# Mutations in a minibinder against a bacterial acyltransferase

The target is a bacterial acyltransferase, possibly a single domain of the enzyme.

Target sequence: MFGDKVRIYPGMRTETQNGGKIIIGDNVSIGQNFHAVAVQNKLKIGSNVTISGNVFISNCDHTFNEENLLALEQPLIVKDTCIEDYCFIGYGAVILAGTHLGKHCVVGANSVVRGDFPDNTLLAGSPAKVLKKFETENKKWVKVQEV

Starting minibinder: NPIELDMDPNEDGQLLIQVLVDGVPAKIDGLDEPKKLTEEDQTYTGTDADGNPVEVFITVDDDAKVSIEVIVDGNTHELEFKASKKYLSKRQLN

Predicted structure:
């Protein structure tokens, strides 16, 4: 096992359009049925990332502004998506266009994620919300206070 | 024109690589069986469902960085990752 870099489980699907590019870093586990879509820009997954099964990651959205046109025929909006180092992406999570996960983020299972999340953040739900932050000096995940 | 690259490992560390163009599998000579990746340049050719030529280029550098590039009618798909040793053929020593 020493020296294994990227681990790929069955069902990996990568899709690009209009010059999109998918870059995956070192020491990444890619769980079953991983699906990634990159349009126009790079979709970057950092190093030391664990991706559980059935995860979807994308940097684009369809638009729906034309009521008499199929969504598939309507323009795409590209919003860069990036997963930084040491993230854990739970089983069945959906990472939507424009999402930035900082280092050492944890995404709960079956979460639907959109937005910017700082380093050391645990998020879950649909839509995902921040539940905990990691306190580096104490090495503990601490529940965030709501207003 | 979406280009999709699917990869399925088996227990021996070989990868079954399939290319889809506009959601339809392309016929690529030499990619109908699982393969281990090697440092030698690998080029595969075939056609999509509309008869357009499809080219697949696989390179692996000294640091186990794998680049898979698919070209269909001037459009390019690129996937880059650092491979686990189990997906690579045994290296030759100089």

All structures and outcomes described here are computed predictions of the interface, and none has been tested by experiment.

## Serine in place of Asp6

With serine in place of Asp6, on the binder's first strand, predicted binding is essentially unchanged. Aspartate packs against the target's Arg13, whereas serine only grazes Arg13 and Met12. That packing seems to contribute little in the starting design, which remains the best so far.

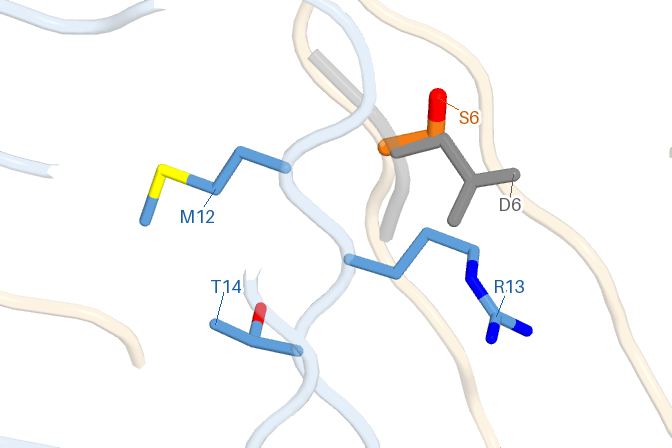
Serine in place of Asp6 near the target's Met12, Arg13 and Thr14, with the old side chain in gray, the new one in orange and target residues in blue. In every panel, a dashed line is a polar contact in that particular model; the text follows the consensus of the predictions, so the two can differ.

## Glutamine in place of Glu4

Glutamine in place of Glu4, on the same strand, makes the modelled interaction stronger. Glutamate forms a salt bridge with the target's Arg13 but also lies near the like charge of Glu15. Neutral glutamine packs on both and hydrogen-bonds to Glu15, while the binder's Asp6 takes up a salt bridge with Arg13.

In this setting, easing the repulsion while keeping Arg13 paired may outweigh two losses: the packing of the binder's Pro2 on the target's Gln17, and a hydrogen bond from the binder's Leu5 backbone to the target's Thr14. This mutant becomes the best design so far.

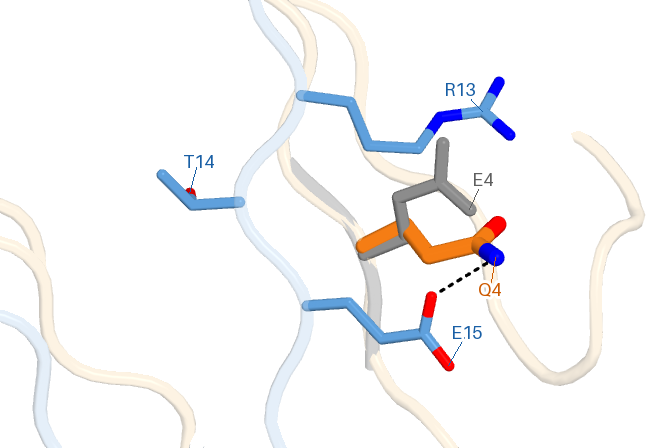
Glutamine in place of Glu4, with the target's Arg13, Thr14 and Glu15.

## Phenylalanine in place of Asp6

Phenylalanine in place of Asp6 is expected to hurt. The ring packs on the target's Arg13 but cannot replace the salt bridge, and the binder's Tyr87 loses its hydrogen bond to the backbone of the target's Ile8. The binder gains packing from Pro9 and Leu15 on the target's N-terminus, apparently too little to compensate. With position 4 neutral, Arg13 is left without an acidic partner, which may explain the decline. Asp6 stays.

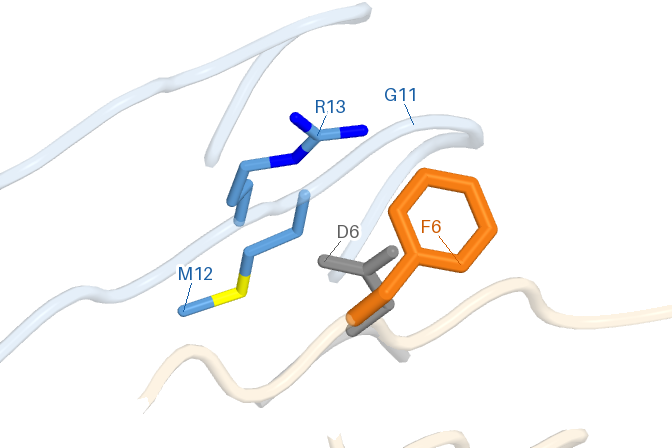
Phenylalanine in place of Asp6, with the target's Gly11, Met12 and Arg13.

## Alanine in place of Asp8, histidine in place of Phe81 and leucine in place of Ala83

This mutant has alanine in place of Asp8, histidine in place of Phe81 and leucine in place of Ala83, and predicted binding is sharply reduced. It cannot be placed on the target with confidence, so only the old contacts offer clues.

Asp8 hydrogen-bonds to the backbone of the target's Gly11, which an alanine side chain cannot do. Phe81, on the sixth strand, packs on the target's Val6 and Ile8, a nonpolar patch probably less suited to histidine. Ala83 sits in a loop skimming the target's Lys5 and Val6, where leucine may be too bulky. Any of these could be responsible, and all are discarded.

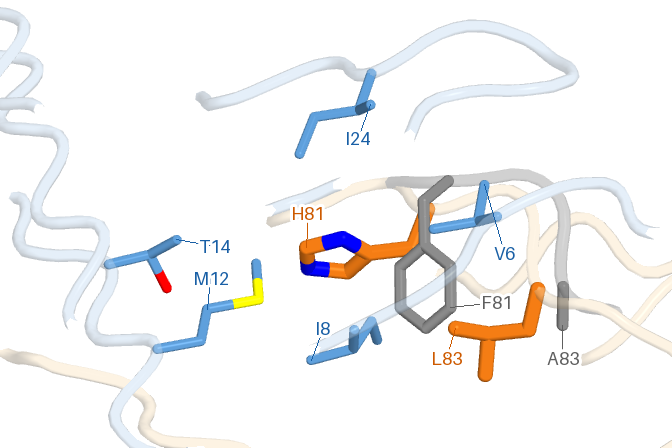
Histidine in place of Phe81 and leucine in place of Ala83, laid onto the earlier design's pose, with the target's Val6, Ile8, Met12, Thr14 and Ile24.

## Glutamine in place of Asn1 and Leu20

When glutamine stands in place of both Asn1 and Leu20, predicted binding is improved. Before and after, the binder's N-terminal residue only brushes the target's Thr16 and Gln17, and position 20, on the second strand, is just as marginally in touch with Arg13. The contacts do not explain the gain, and neither mutation can be credited alone. Both are carried forward in the new best design so far.

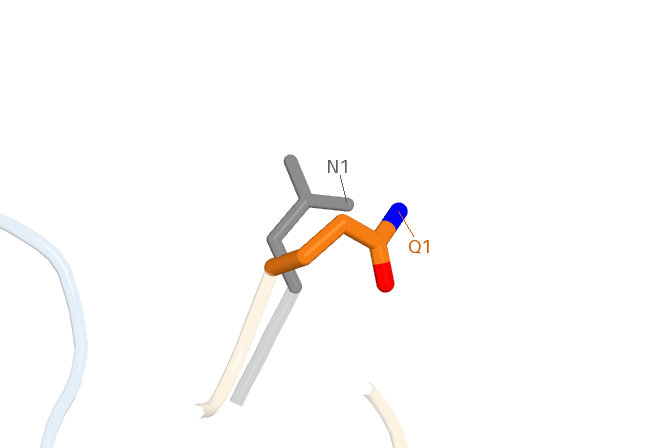
Glutamine in place of Asn1, with no target residue close enough to be drawn.

## Alanine in place of Leu79 and glutamine in place of Glu80

The modelled interaction gets much weaker with alanine in place of Leu79 and glutamine in place of Glu80, both on the sixth strand. Leucine packs on the target's Thr14, Ile22 and Ile24, but alanine reaches only Thr14. Gln80 preserves the backbone hydrogen bonds to the target's Ile22 and Ile24 and the packing on Ile23. Lost hydrophobic contact at position 79 is the likelier cause, although the pair does not isolate it. Neither mutation is kept.

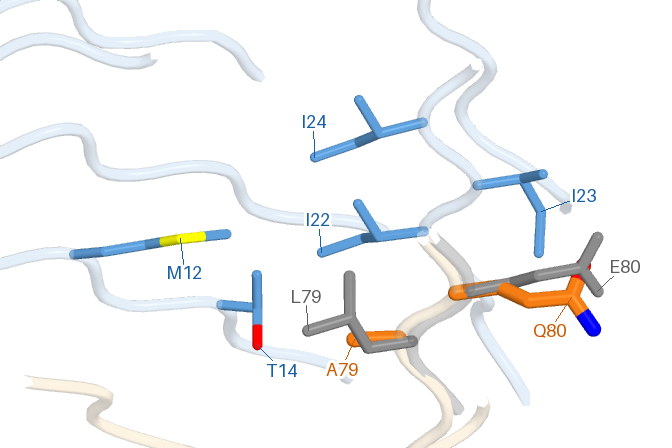
Alanine in place of Leu79 and glutamine in place of Glu80, with the target's Met12, Thr14, Ile22, Ile23 and Ile24.

## Lysine in place of Asp6

Predicted binding is reduced by lysine in place of Asp6. Lysine still packs on the target's Arg13, but it trades a salt bridge for a positive charge beside the arginine, a plausible penalty. The binder's Leu79 gains contact with the target's Met12 without making up the difference, and aspartate is retained.

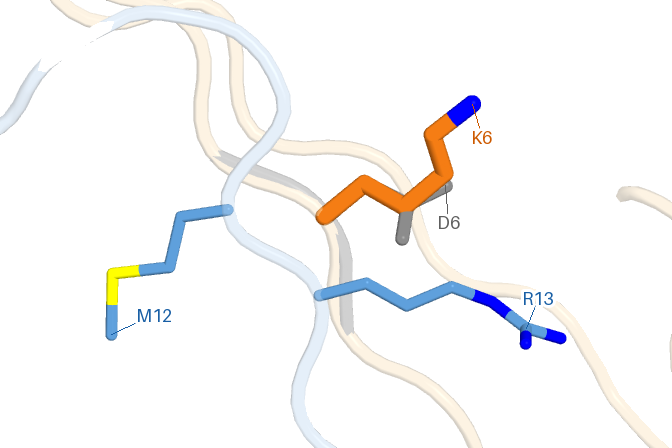
Lysine in place of Asp6, with the target's Met12 and Arg13.

## Methionine in place of Leu79

Methionine in place of Leu79 weakens the modelled interaction. It keeps the target's Thr14 and reaches Met12 but, like alanine, loses Ile22 and Ile24. Elsewhere, the binder's Leu15 gains packing on the target's Phe2, and the binder's Tyr87 gives up its hydrogen bond to the target's Ile8. Being nonpolar appears insufficient here, and branched leucine, which stays, probably fits the isoleucines better.

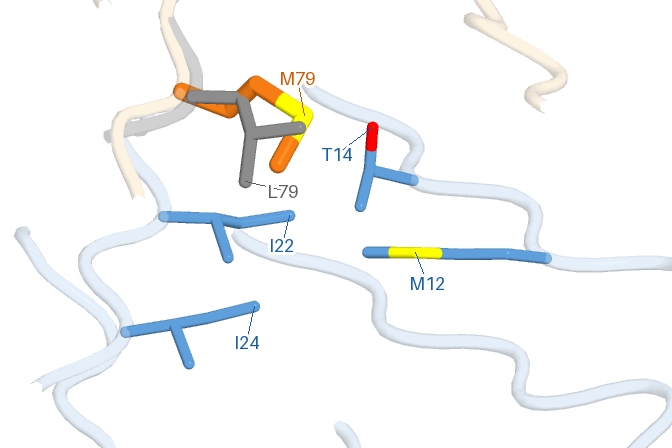
Methionine in place of Leu79, with the target's Met12, Thr14, Ile22 and Ile24.

## Aspartate in place of Gln4

Putting aspartate in place of Gln4 is expected to hurt. Glutamine packs on the target's Arg13 and Glu15. Aspartate forms a salt bridge with Arg13 but brings a negative charge back beside Glu15, and the binder's Asp6 loses its own bridge to the arginine. Although the binder's Leu5 regains its hydrogen bond to the target's Thr14, the net effect seems to be a relocated salt bridge with added repulsion. Gln4 remains.

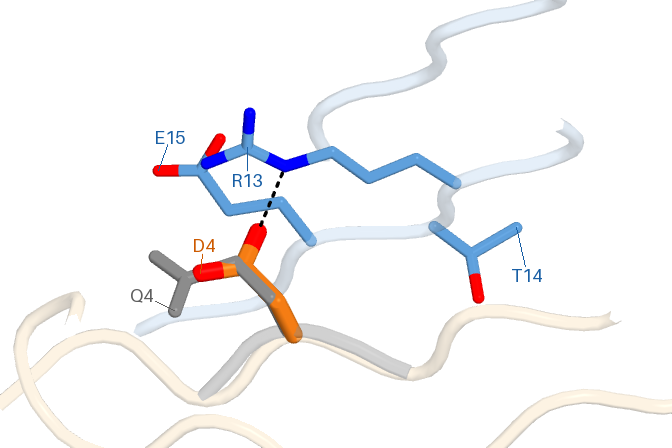
Aspartate in place of Gln4, with the target's Arg13, Thr14 and Glu15.

## Serine in place of Gln1 and histidine in place of Thr76

Serine in place of Gln1, together with histidine in place of Thr76, leaves predicted binding about the same. Position 1 loses a faint contact with the target's Gln17 and still grazes Thr16. Position 76, on the sixth strand, skims the target's Thr16, Gly19 and Gly20 with either side chain. Both sites seem too peripheral for these mutations to matter, and neither is adopted.

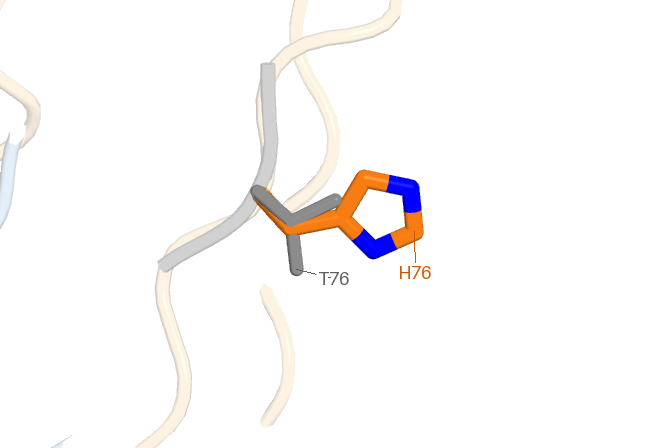
Histidine in place of Thr76, with no target residue near enough to be shown.

## Glutamate in place of Gln4, leucine in place of His77 and phenylalanine in place of Glu78

With glutamate in place of Gln4, leucine in place of His77 and phenylalanine in place of Glu78, the modelled interaction gets weaker. Glu4 again pairs with the target's Arg13 while lying near Glu15. On the sixth strand, His77 hydrogen-bonds to the target's Thr14 and Thr16 and packs on both and on Glu15, whereas leucine only packs on Thr16. Phe78 keeps the backbone hydrogen bond to the target's Ile22 and packs on Lys21 and Ile23, but forfeits the salt bridge with Lys21.

The lost polar contacts may outweigh gains elsewhere, including hydrogen bonds from the backbone of the binder's Leu5 and Thr76. No single mutation can be blamed, and the set is dropped.

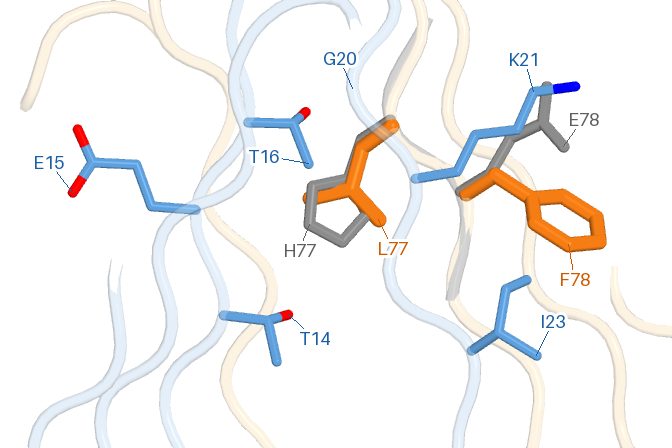
Leucine in place of His77 and phenylalanine in place of Glu78, with the target's Thr14, Glu15, Thr16, Gly20, Lys21 and Ile23.

## Aspartate in place of Asn75

Aspartate in place of Asn75 makes no appreciable difference to predicted binding. Neither side chain at this sixth-strand position holds a steady contact with the target, so the new charge presumably has nothing to act on. The best design so far stands.

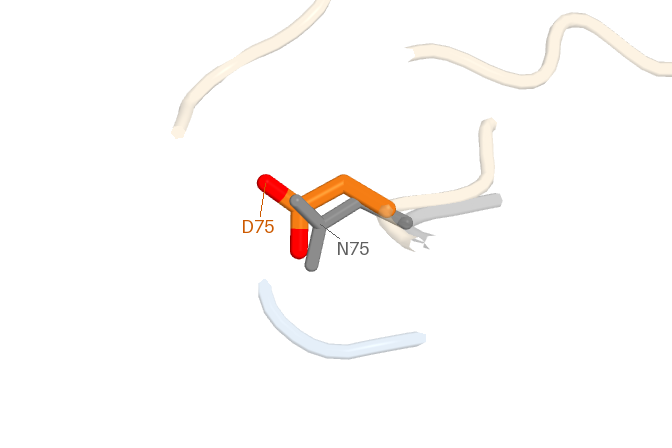
Aspartate in place of Asn75, with no target residue within drawing distance.

## Proline in place of Gln4, asparagine in place of Asp8 and leucine in place of Gln20

Proline in place of Gln4, asparagine in place of Asp8 and leucine in place of Gln20 are together expected to hurt badly. The contacts reveal little: Pro4 still packs on the target's Arg13 and Glu15, Asn8 keeps the hydrogen bond to Gly11, and Leu20 still just grazes Arg13. The binder's Glu80 even gains a salt bridge with the target's Lys21.

Proline lacks a backbone NH and fits poorly within strands, so it may strain the segment that pairs with the target. The other mutations could also contribute, and none is kept.

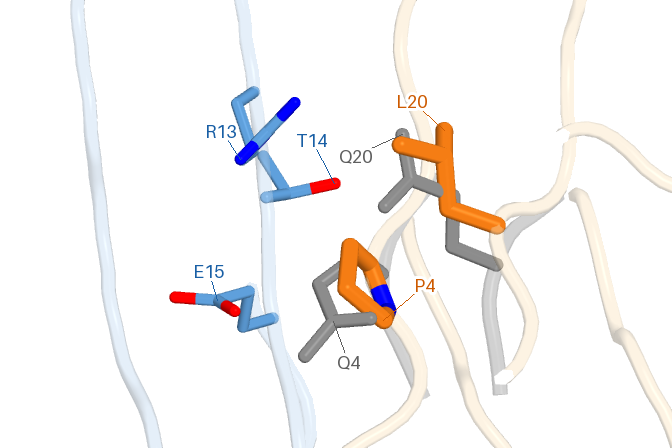
Proline in place of Gln4 and leucine in place of Gln20, with the target's Arg13, Thr14 and Glu15.

## Alanine in place of Glu78

Predicted binding holds steady with alanine in place of Glu78. The salt bridge with the target's Lys21 disappears, but packing on that lysine and the backbone hydrogen bond to Ile22 survive. The binder's Glu80 now pairs with Lys21, which suggests that it can cover for its neighbor. With nothing gained, Glu78 stays.

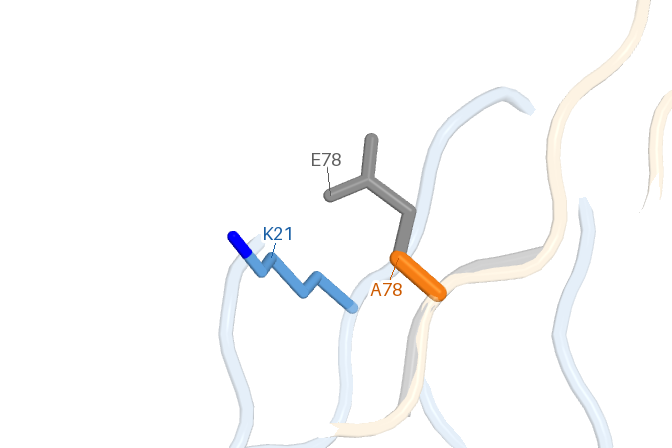
Alanine in place of Glu78, with the target's Lys21.

## Glutamate in place of Gln4, phenylalanine in place of Asp6 and leucine in place of His77

The combination of glutamate in place of Gln4, phenylalanine in place of Asp6 and leucine in place of His77 is expected to help. Glu4 takes over the salt bridge with the target's Arg13, though it is still near Glu15, and Phe6 packs on the arginine. Leu77 gives up histidine's hydrogen bonds and packs on the target's Glu15 and Thr16.

The binder's Pro9 moves from the target's Ile8 to Met1 and Phe2, and the binder's Leu15 also packs on Phe2. The binder's Lys82 loses a salt bridge with the target's Asp26, and the binder's Tyr87 loses its hydrogen bond to Ile8.

Phe6 alone brought similar N-terminal contacts yet reduced predicted binding, as did Glu4 and Leu77 alongside Phe78. One reading is that the ring pays off only when position 4 supplies the acid for Arg13, but no mutant isolates this. All three mutations enter the best design so far.

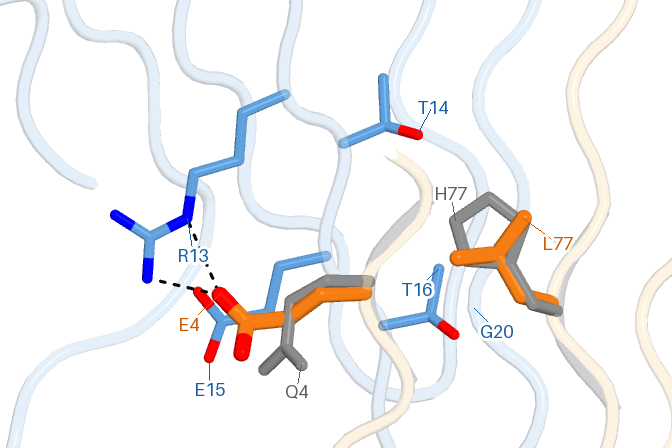
Glutamate in place of Gln4 and leucine in place of His77, with the target's Arg13, Thr14, Glu15, Thr16 and Gly20.

## Tyrosine in place of Gly13

Tyrosine in place of Gly13, on the binder's second strand, makes the modelled interaction far weaker. Glycine lightly touches the target's Met1 and Phe2, while tyrosine finds no steady contact. The binder's Pro9 and Leu15 lose their packing on this N-terminal segment, although Tyr87 recovers its hydrogen bond to the target's Ile8. The large ring may displace the segment or disturb a local shape that needs glycine. Gly13 is retained.

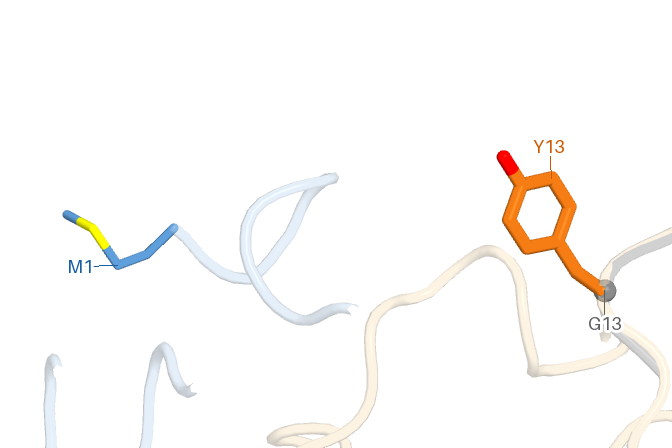
Tyrosine in place of Gly13, with the target's Met1.

## The resulting design

The best design overall is the mutant combining Glu4, Phe6 and Leu77 with the earlier Gln1 and Gln20. Position 4 has thus returned to its starting residue. Predicted binding is greatly improved over the start, and the interface is modelled with confidence.

Final sequence: QPIELFMDPNEDGQLLIQVQVDGVPAKIDGLDEPKKLTEEDQTYTGTDADGNPVEVFITVDDDAKVSIEVIVDGNTLELEFKASKKYLSKRQLN

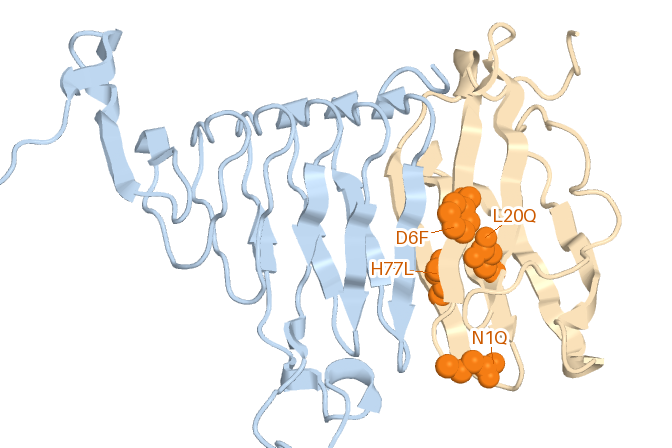
The whole final complex, with the target in pale blue, the binder in pale orange and side chains that differ from the start as orange spheres.

## What the target wants from a binder

The predictions favor a binder that pairs two strands with the target's backbone. The binder's Ile3, Leu5 and Met7 bond to the target's Thr16, Thr14 and Met12, while Glu78, Glu80 and Lys82 bond to the target's Ile22, Ile24 and Val6. Proline at position 4, within the first of these strands, is suspect.

Nonpolar side chains fill the space between the strands. Leucine is favored over methionine, and probably alanine, at position 79, against the target's Met12, Thr14 and Ile22. Phe81, on the target's Phe2, Val6 and Ile8, and Asp8, bonded to the target's Gly11, are prudent to keep, although neither was changed alone. The binder's Pro9, Leu15, Leu37 and Tyr87 gather around the target's Phe2, and nearby position 13 favors glycine over bulky tyrosine.

The target's Arg13 appears to want one acidic partner: Asp6 beside a neutral Gln4 or, better, Glu4 in combination with Phe6 and Leu77. Lysine at position 6 is disfavored, as is aspartate at position 4 alongside Asp6. The target's Lys21 can pair with glutamate at either position 78 or 80. Positions 75 and 76 seem tolerant, while the glutamines at 1 and 20 are favored as a pair for reasons the contacts do not reveal.